Scientist: The target is methylmalonyl-CoA mutase from Dialister, possibly just one domain of it. Where does the binder sit?

Colleague: On a surface of helices, short strands and loops. It includes the helix carrying F122 and R123, the stretch from G125 to V129, and the helix bearing L146 and D153. The structures and binding effects we discuss are all computed, and none is measured.

Scientist: The binder is a nanobody, and each chain is numbered sequentially, without an antibody scheme.

Target: MNQEMERQKSVELTKKLADMEGRRPRLYMADMEEDHSKEERKLAATTFADGGWDVDVGSMEIPEDTARHAVENDVHFIYFSTDSPNRVHLTVELERALTLQGRDDILIALQQGEEKEKETLFRYGIAAVFPKDYPLEQASLTMLGLLMAQMEDESD

Starting nanobody: EVQLVESGGGLVQPGGSLRLSCAASGRTFRLFNFGWFRQAPGQEREFVALISAAGVNTDYSDSAKGRFTISRDNAKNTVYLQMNSLKPEDTGVYFCAALRIGSASDEYWGQGTQVTVSS

The two are predicted to dock like this:
């Protein structure tokens, strides 16, 4: 699929979600500072913003703090990207923190999950696991599709 | 409140193929990760295959890799497990599981379908 077509579809879907909810879908991009340069983080954030997301960027050093930020700012999706060998543990702890605050409706995607890690992550309710180098435009469409399904389930 | 009904099990010779189906109802199908698990007599239930809610990710046990394929059809609210090159050690009851995204506590299980691989 053409990246421009994917971007246009993403803008279309974010617009539809905004019409339904009264605001653009909000994405919190979390990483560990050692993993990505400032330029890499900016490029990724720009790509999602060009796709229609309301993007906020932060770190994932303490999952409870990340969850508190996401809840306080009424985030729809957390996109966590890391090369850390602790990524499964950190991601699961983030899910637990959201659940403890009554906000398991805030979804989590993990960038750079390994094949062996997927069963554990999905059994803990992680919404998506993207392999290394997965196109950001496709990740956007995937996440937006899940938010659309979530909105449909809630309206019934 | 997801109901899962497995079908497609049966008796097959070693080297044969079967296609299992898991029909889901009750909740929005697209909000679930789905897995296939199996249990042989006297053994613990073991992971076989998983497909994510978005369909982007699949995962397989070492014993299933290269022989089994999980897929989902969102229009039919159905998950499939295509099993090829079946071996006697694949014998067991195969269970479909639905795992709601965002929650570790919302697991739903079907009743299982028997697969027997024997000469």
């Amino acid at each position: 699929m053409n990246q421009e077509m994917e971007r246009q579809k993403s803008v279309e879907l974010t617009k539809k979600l905004a019409d339904m909810e009264g605001r653009r879908p909000r994405l919190y991009m979390a990483d560990m500072e050692e993993d990505h340069s400032k330029e890499e983080r900016k490029l990724a954030a720009t790509t999602f913003a060009d796709g229609g997301w309301d993007v906020d960027v932060g770190s994932m050093e303490i999952p409870e703090d990340t969850a508190r930020h996401a809840v306080e700012n009424d985030v729809h999706f957390i996109y966590f990207s890391t090369d850390s060998p602790n990524r499964v543990h950190l991601t699961v702890e983030l899910e637990r923190a959201l659940t403890l605050q009554g906000r398991d409706d805030i979804l989590i995607a993990l960038q750079q999950g390994e094949e062996k890690e997927k069963e554990t992550l999905f059994r803990y309710g992680i919404a998506a696991v993207f392999p290394k180098d997965y196109p950001l435009e496709q990740a956007s469409l995937t996440m937006l599709g899940l938010l659309m399904a979530q909105m449909e389930d809630e309206s019934d | 409140e997801v109901q899962l009904v497995e079908s497609g099990g049966g008796l097959v010779q070693p080297g044969g193929s079967l296609r299992l189906s898991c029909a889901a109802s009750g909740r929005t199908f697209r909000l679930f990760n789905f897995g296939w698990f199996r249990q042989a007599p006297g053994q613990e239930r073991e992971f076989v295959a998983l497909i994510s809610a978005a369909g982007v990710n699949t995962d397989y046990s070492d014993s299933a890799k290269g022989r089994f394929t999980i897929s989902r059809d969102n229009a039919k609210n159905t998950v499939y497990l295509q099993m090829n090159s079946l071996k006697p050690e694949d014998t067991g009851v195969y269970f479909c599981a639905a795992l709601r995204i965002g929650s570790a506590s919302d697991e739903y299980w079907g009743q299982g379908t028997q697969v027997t691989v024997s000469s």

Each candidate edits the nanobody and is compared with the running best. We begin with G102->A in CDR3, where glycine makes a backbone-to-backbone hydrogen bond with the target's G125. What happens?

Colleague: Computed binding goes down. Alanine keeps that bond, so the contact doesn't explain the drop. Perhaps the loop needs a backbone shape that glycine adopts most easily.

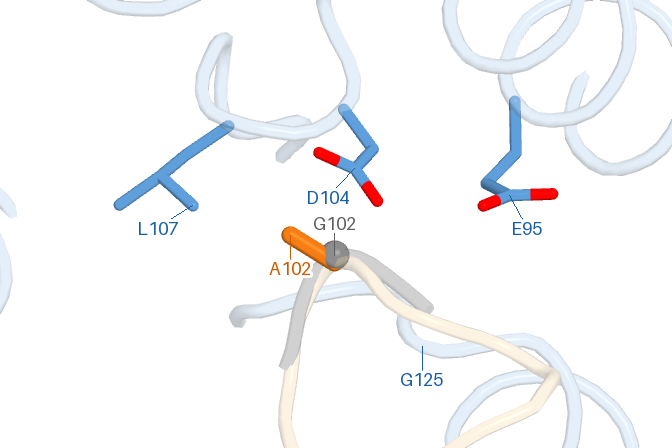
G102->A near the target's D104, L107 and G125, with the old side chain gray, the new one orange and target residues blue. The close-ups each come from a single predicted structure, whose polar contacts are dashed; the text counts only contacts that most of the models share.

Scientist: Next is N57->Q with S103->K. In CDR2, N57 lies against the target's K118 and F122 and hydrogen-bonds to the V129 backbone. In CDR3, S103 only grazes the target around D104.

Colleague: Predicted binding is about the same, so neither edit is kept. Q57 retains the hydrogen bond and F122 contact while trading K118 for packing on V129. K103 forms a salt bridge with the target's D104. The edits could be individually neutral or could cancel out.

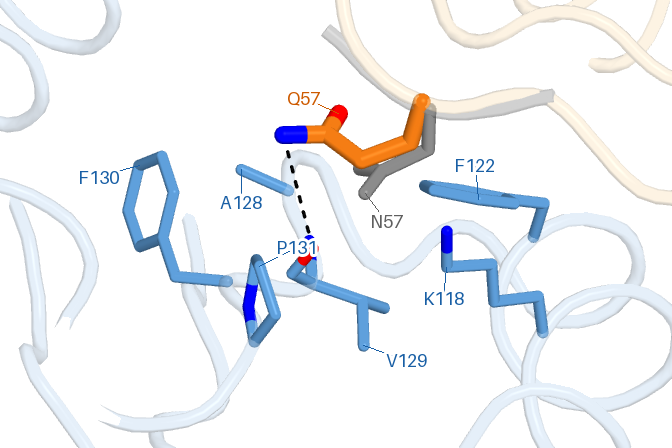
N57->Q with the target's K118, F122 and V129.

Scientist: What about S52->L with E107->D? S52 in CDR2 rests on the target's F122, and E107 in CDR3 pairs with its R123.

Colleague: Again, computed binding hardly moves, and we keep the starting design. Leucine adds contact with the target's A128 and V129, but the shorter aspartate loses the salt bridge, and the nanobody's N33 loses its bond to the F122 backbone. Gains and losses may balance.

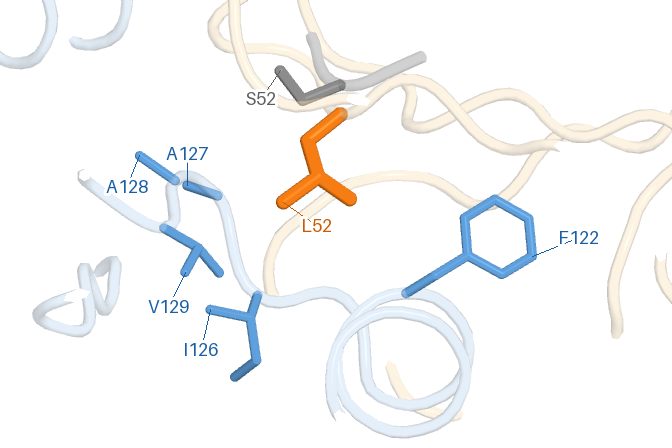
S52->L beside the target's F122, A128 and V129.

Scientist: And A53->V? This CDR2 alanine just brushes the target's L146.

Colleague: That is expected to hurt a lot. Valine does pack against L146, but the nanobody's N33 loses its hydrogen bond to the F122 backbone. The branched side chain may be too bulky to let the neighboring loops settle.

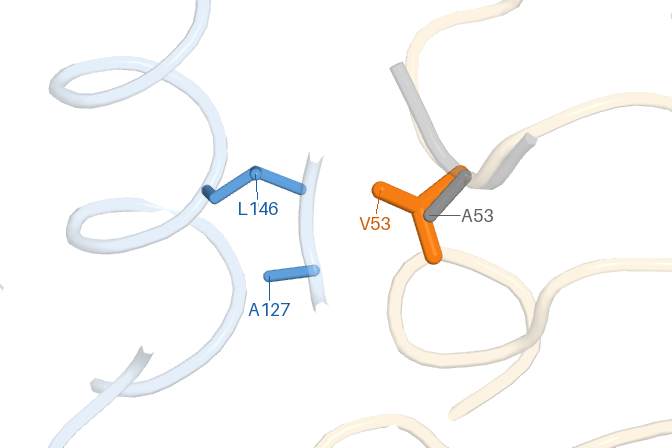
A53->V with the target's A127 and L146.

Scientist: Now L99->F in CDR3, where leucine lies against the target's R123.

Colleague: Computed binding goes up sharply, making this the running best. Phenylalanine also packs on R123, and an aromatic face is a good partner for arginine's flat, charged tip. The loop may sit better too, since the nanobody's A104 now meets the target's E95 and R96 and makes a backbone hydrogen bond to T99. The gain comes despite losing the salt bridge from E107 to R123.

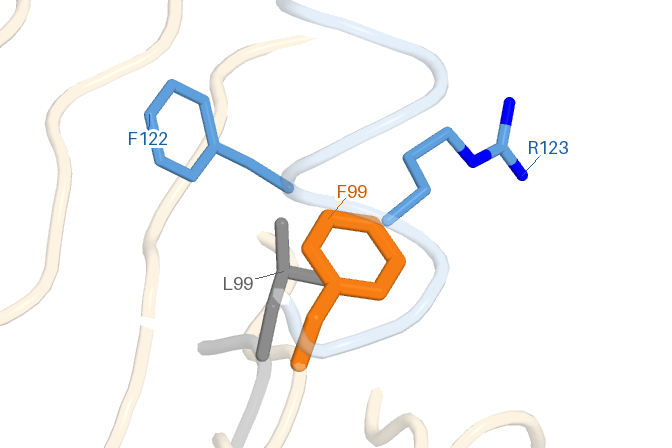
L99->F beside the target's F122 and R123.

Scientist: With F99 in place, what does S105->D do? This CDR3 serine has no lasting contact with the target.

Colleague: It leaves predicted binding essentially unchanged and isn't carried forward. Aspartate only skims the target's T99, so its charge probably has little to act on.

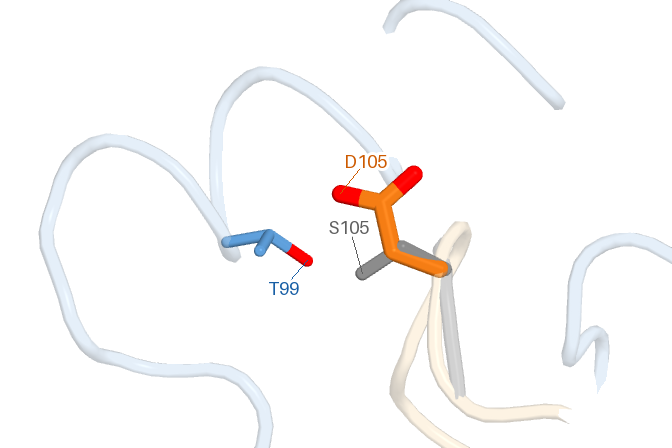
S105->D near the target's T99.

Scientist: Then A104->P. Alanine here touches the target's E95 and R96, and its backbone bonds to T99.

Colleague: The candidate scores below the running best in the prediction. Proline contacts E95, T99 and Y124, but the R96 contact and the hydrogen bond disappear. Its ring restricts the backbone, which may hold CDR3 in a less suitable shape.

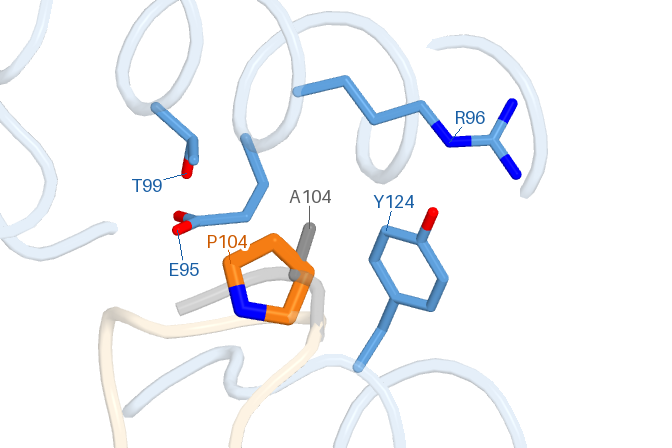
A104->P among the target's E95, R96, T99 and Y124.

Scientist: How about N57->R? In the running best, asparagine packs against the target's F122 and V129 and bonds to the V129 backbone.

Colleague: It is predicted to weaken binding greatly. Arginine keeps the hydrogen bond and reaches P131, but gives up the packing on F122 and V129. It also puts positive charge near the target's K118, so repulsion plausibly adds to the cost.

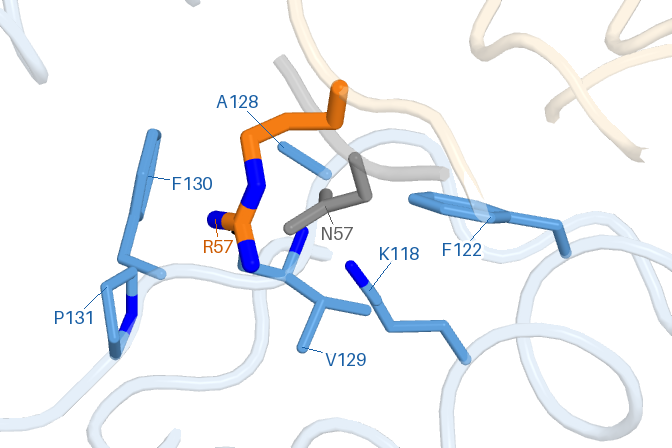
N57->R with the target's K118, F122, V129 and P131.

Scientist: Next, I101->P. This CDR3 isoleucine nestles against the target's L107, A127 and L146.

Colleague: Computed binding goes down steeply. Of those contacts, proline keeps only A127, and the nanobody's N33 loses its bonds to the F122 and I126 backbones. This hydrophobic patch probably needs isoleucine's reach, and proline may also distort the loop.

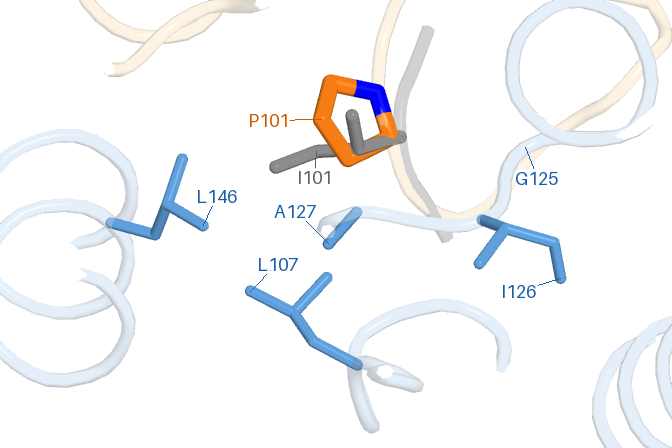
I101->P facing the target's L107, A127 and L146.

Scientist: What about G102->Y, at the glycine whose backbone pairs with the target's G125?

Colleague: Expect it to hurt badly, according to the prediction. Tyrosine spreads over the target's D104, D105, L107 and Q150, but the G125 bond is gone, and the nanobody's A104 leaves E95 and R96. Taken with alanine, this suggests the position has little tolerance for a side chain, however much surface it covers.

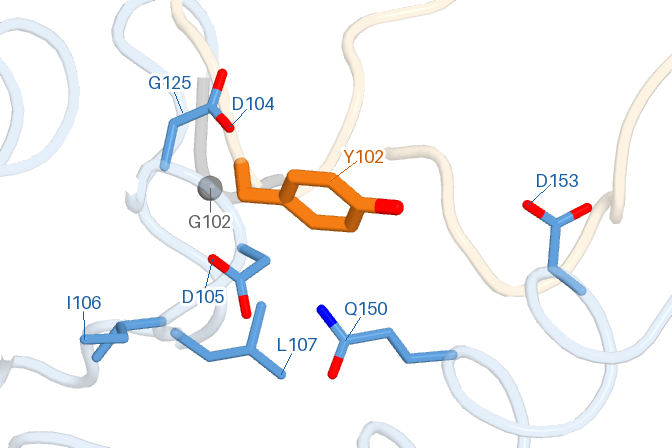
G102->Y with the target's D104, D105, L107, G125 and Q150.

Scientist: Now L31->F together with A54->G. L31 in CDR1 lies along the target's A149, Q150 and D153, while A54 in CDR2 touches its L146.

Colleague: The pair scores far below the running best in computed binding. Phenylalanine keeps leucine's contacts and adds the target's L107, while glycine largely loses touch with L146. CDR3 also loses contact with E95 and R96. Extra bulk or the missing methyl could be responsible, and we can't separate them.

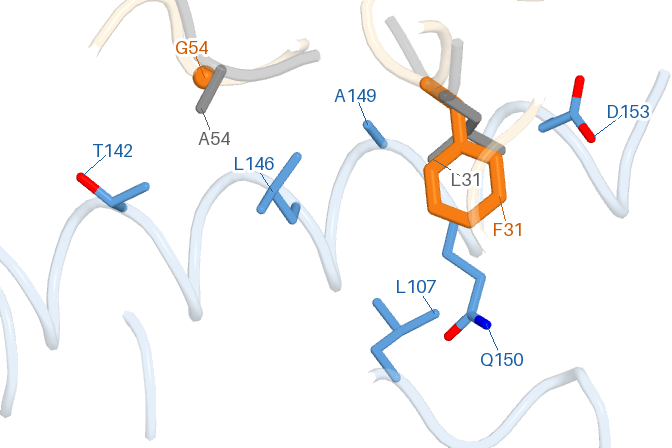
L31->F and A54->G with the target's L107, L146, A149, Q150 and D153.

Scientist: And N33->Y? This CDR1 asparagine packs on the target's F122 and hydrogen-bonds to the backbones of F122 and I126.

Colleague: Predicted binding weakens substantially. Tyrosine still engages F122, but bonds to the R123 backbone in place of I126, and several CDR2 contacts are lost. A compact amide seems to fit these backbone groups, whereas a large ring may displace its neighbors.

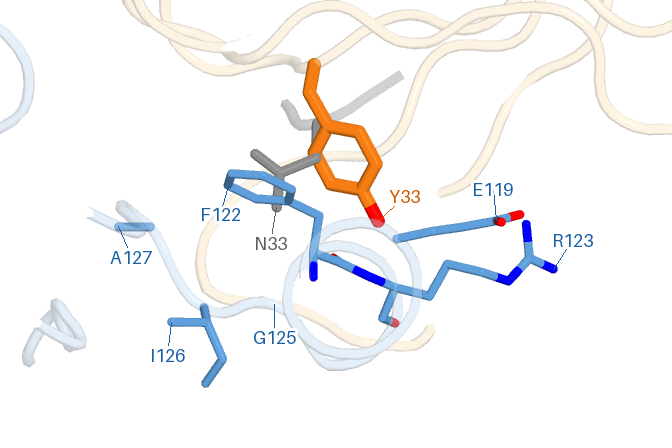
N33->Y beside the target's F122, R123 and I126.

Scientist: What does R100->W do? The arginine, in CDR3, makes only glancing contact with the target's D104 and G125.

Colleague: It is expected to hurt. Tryptophan merely brushes G125 and D153, while the nanobody's A104 loses its hold on E95, R96 and T99. The ring may shift the loop, and the edit removes a positive charge near acidic target residues.

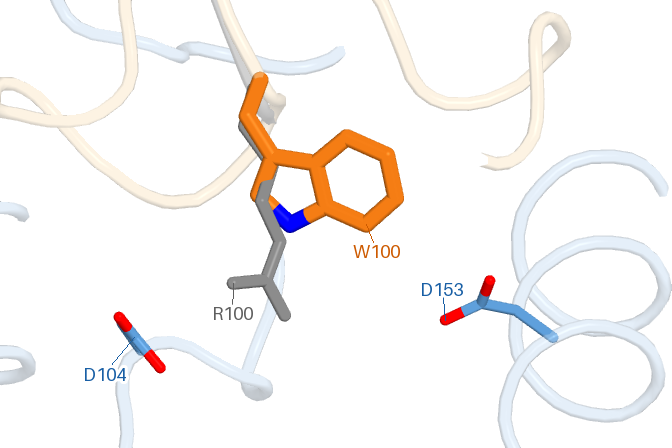
R100->W near the target's D104 and D153.

Scientist: Next comes T28->G with E107->Q. T28 in CDR1 rests on the target's D153, and E107 by now hardly reaches its R123.

Colleague: Together they are predicted to strengthen binding, and both enter the running best. The G28 backbone hydrogen-bonds to D153, and the nanobody's R27 gains a bond to that residue's backbone. Q107 has no stable contact. Glycine may let CDR1 approach more closely, though removing a negative charge could also matter, so neither edit gets sole credit.

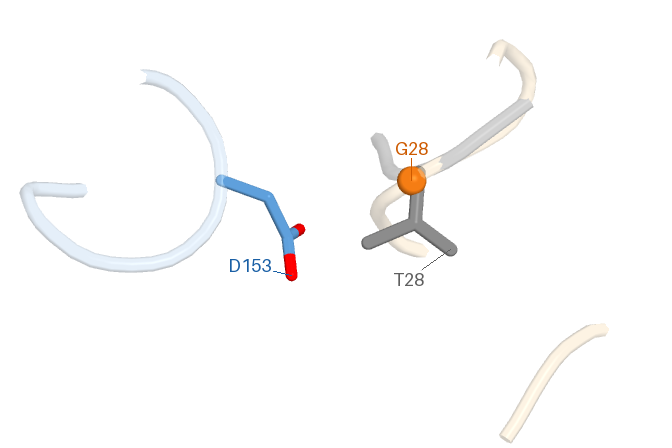
T28->G beside the target's D153.

Scientist: What does A104->P do in this background, where alanine packs against the target's E95 and R96?

Colleague: Computed binding goes down, as before. Proline touches E95 and Y124 but again loses R96. This time there is no T99 hydrogen bond to lose, so a poorer loop shape is the likelier shared explanation.

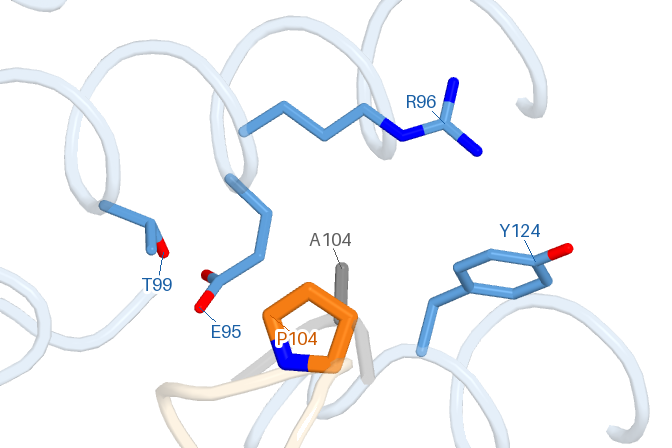
A104->P with the target's E95, R96, T99 and Y124.

Scientist: And N57->Q by itself? Asparagine currently touches the target's F122 and bonds to the V129 backbone.

Colleague: This candidate scores above the running best in the prediction and replaces it. Glutamine preserves those contacts and adds packing on V129. Elsewhere, the nanobody's R30 forms a salt bridge with E152, and I101 touches L146. A longer, neutral amide seems to supply reach without arginine's charge. The earlier tie involved S103->K and a different background, so it doesn't show that lysine was to blame.

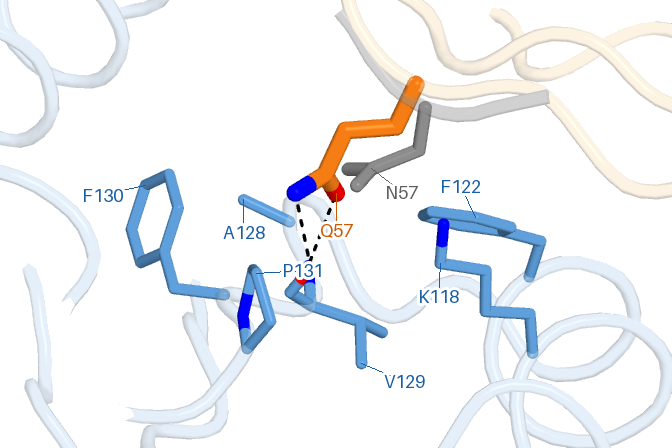
N57->Q with the target's K118, F122 and V129.

Scientist: Which design comes out best overall?

Colleague: The one carrying T28->G, N57->Q, L99->F and E107->Q. Its computed binding is far above the start, and its interface is modelled with confidence.

Final nanobody: EVQLVESGGGLVQPGGSLRLSCAASGRGFRLFNFGWFRQAPGQEREFVALISAAGVQTDYSDSAKGRFTISRDNAKNTVYLQMNSLKPEDTGVYFCAAFRIGSASDQYWGQGTQVTVSS

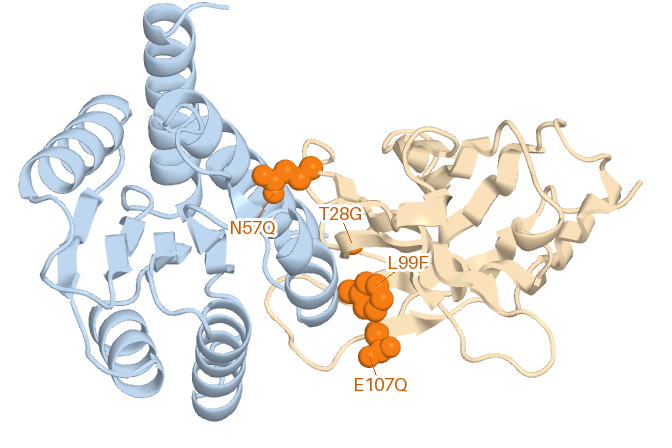
The final complex, with the target pale blue, the nanobody pale orange and side chains that differ from the start as orange spheres.

Scientist: So what does this target want from a binder?

Colleague: The predictions favor an aromatic F99 against the target's R123 and a hydrophobic I101 across its L107, A127 and L146. They favor neutral amides that bond to exposed target backbone: compact N33 at F122 and I126, and longer Q57 at V129. Glycine suits position 102, opposite G125, and small alanines suit 53 and 104. In CDR1, the favored arrangement has L31 along the target's helix, with R27, G28 and R30 engaging its acidic E152 and D153, although G28 is supported only in combination with Q107.

The predictions argue against extra bulk at binder positions 33, 53 and 102, tryptophan at 100, proline at 101 or 104, and arginine at 57 beside the target's K118. Added contacts alone don't ensure better computed binding, so the favored side chains are those that fit while preserving the backbone hydrogen bonds around them.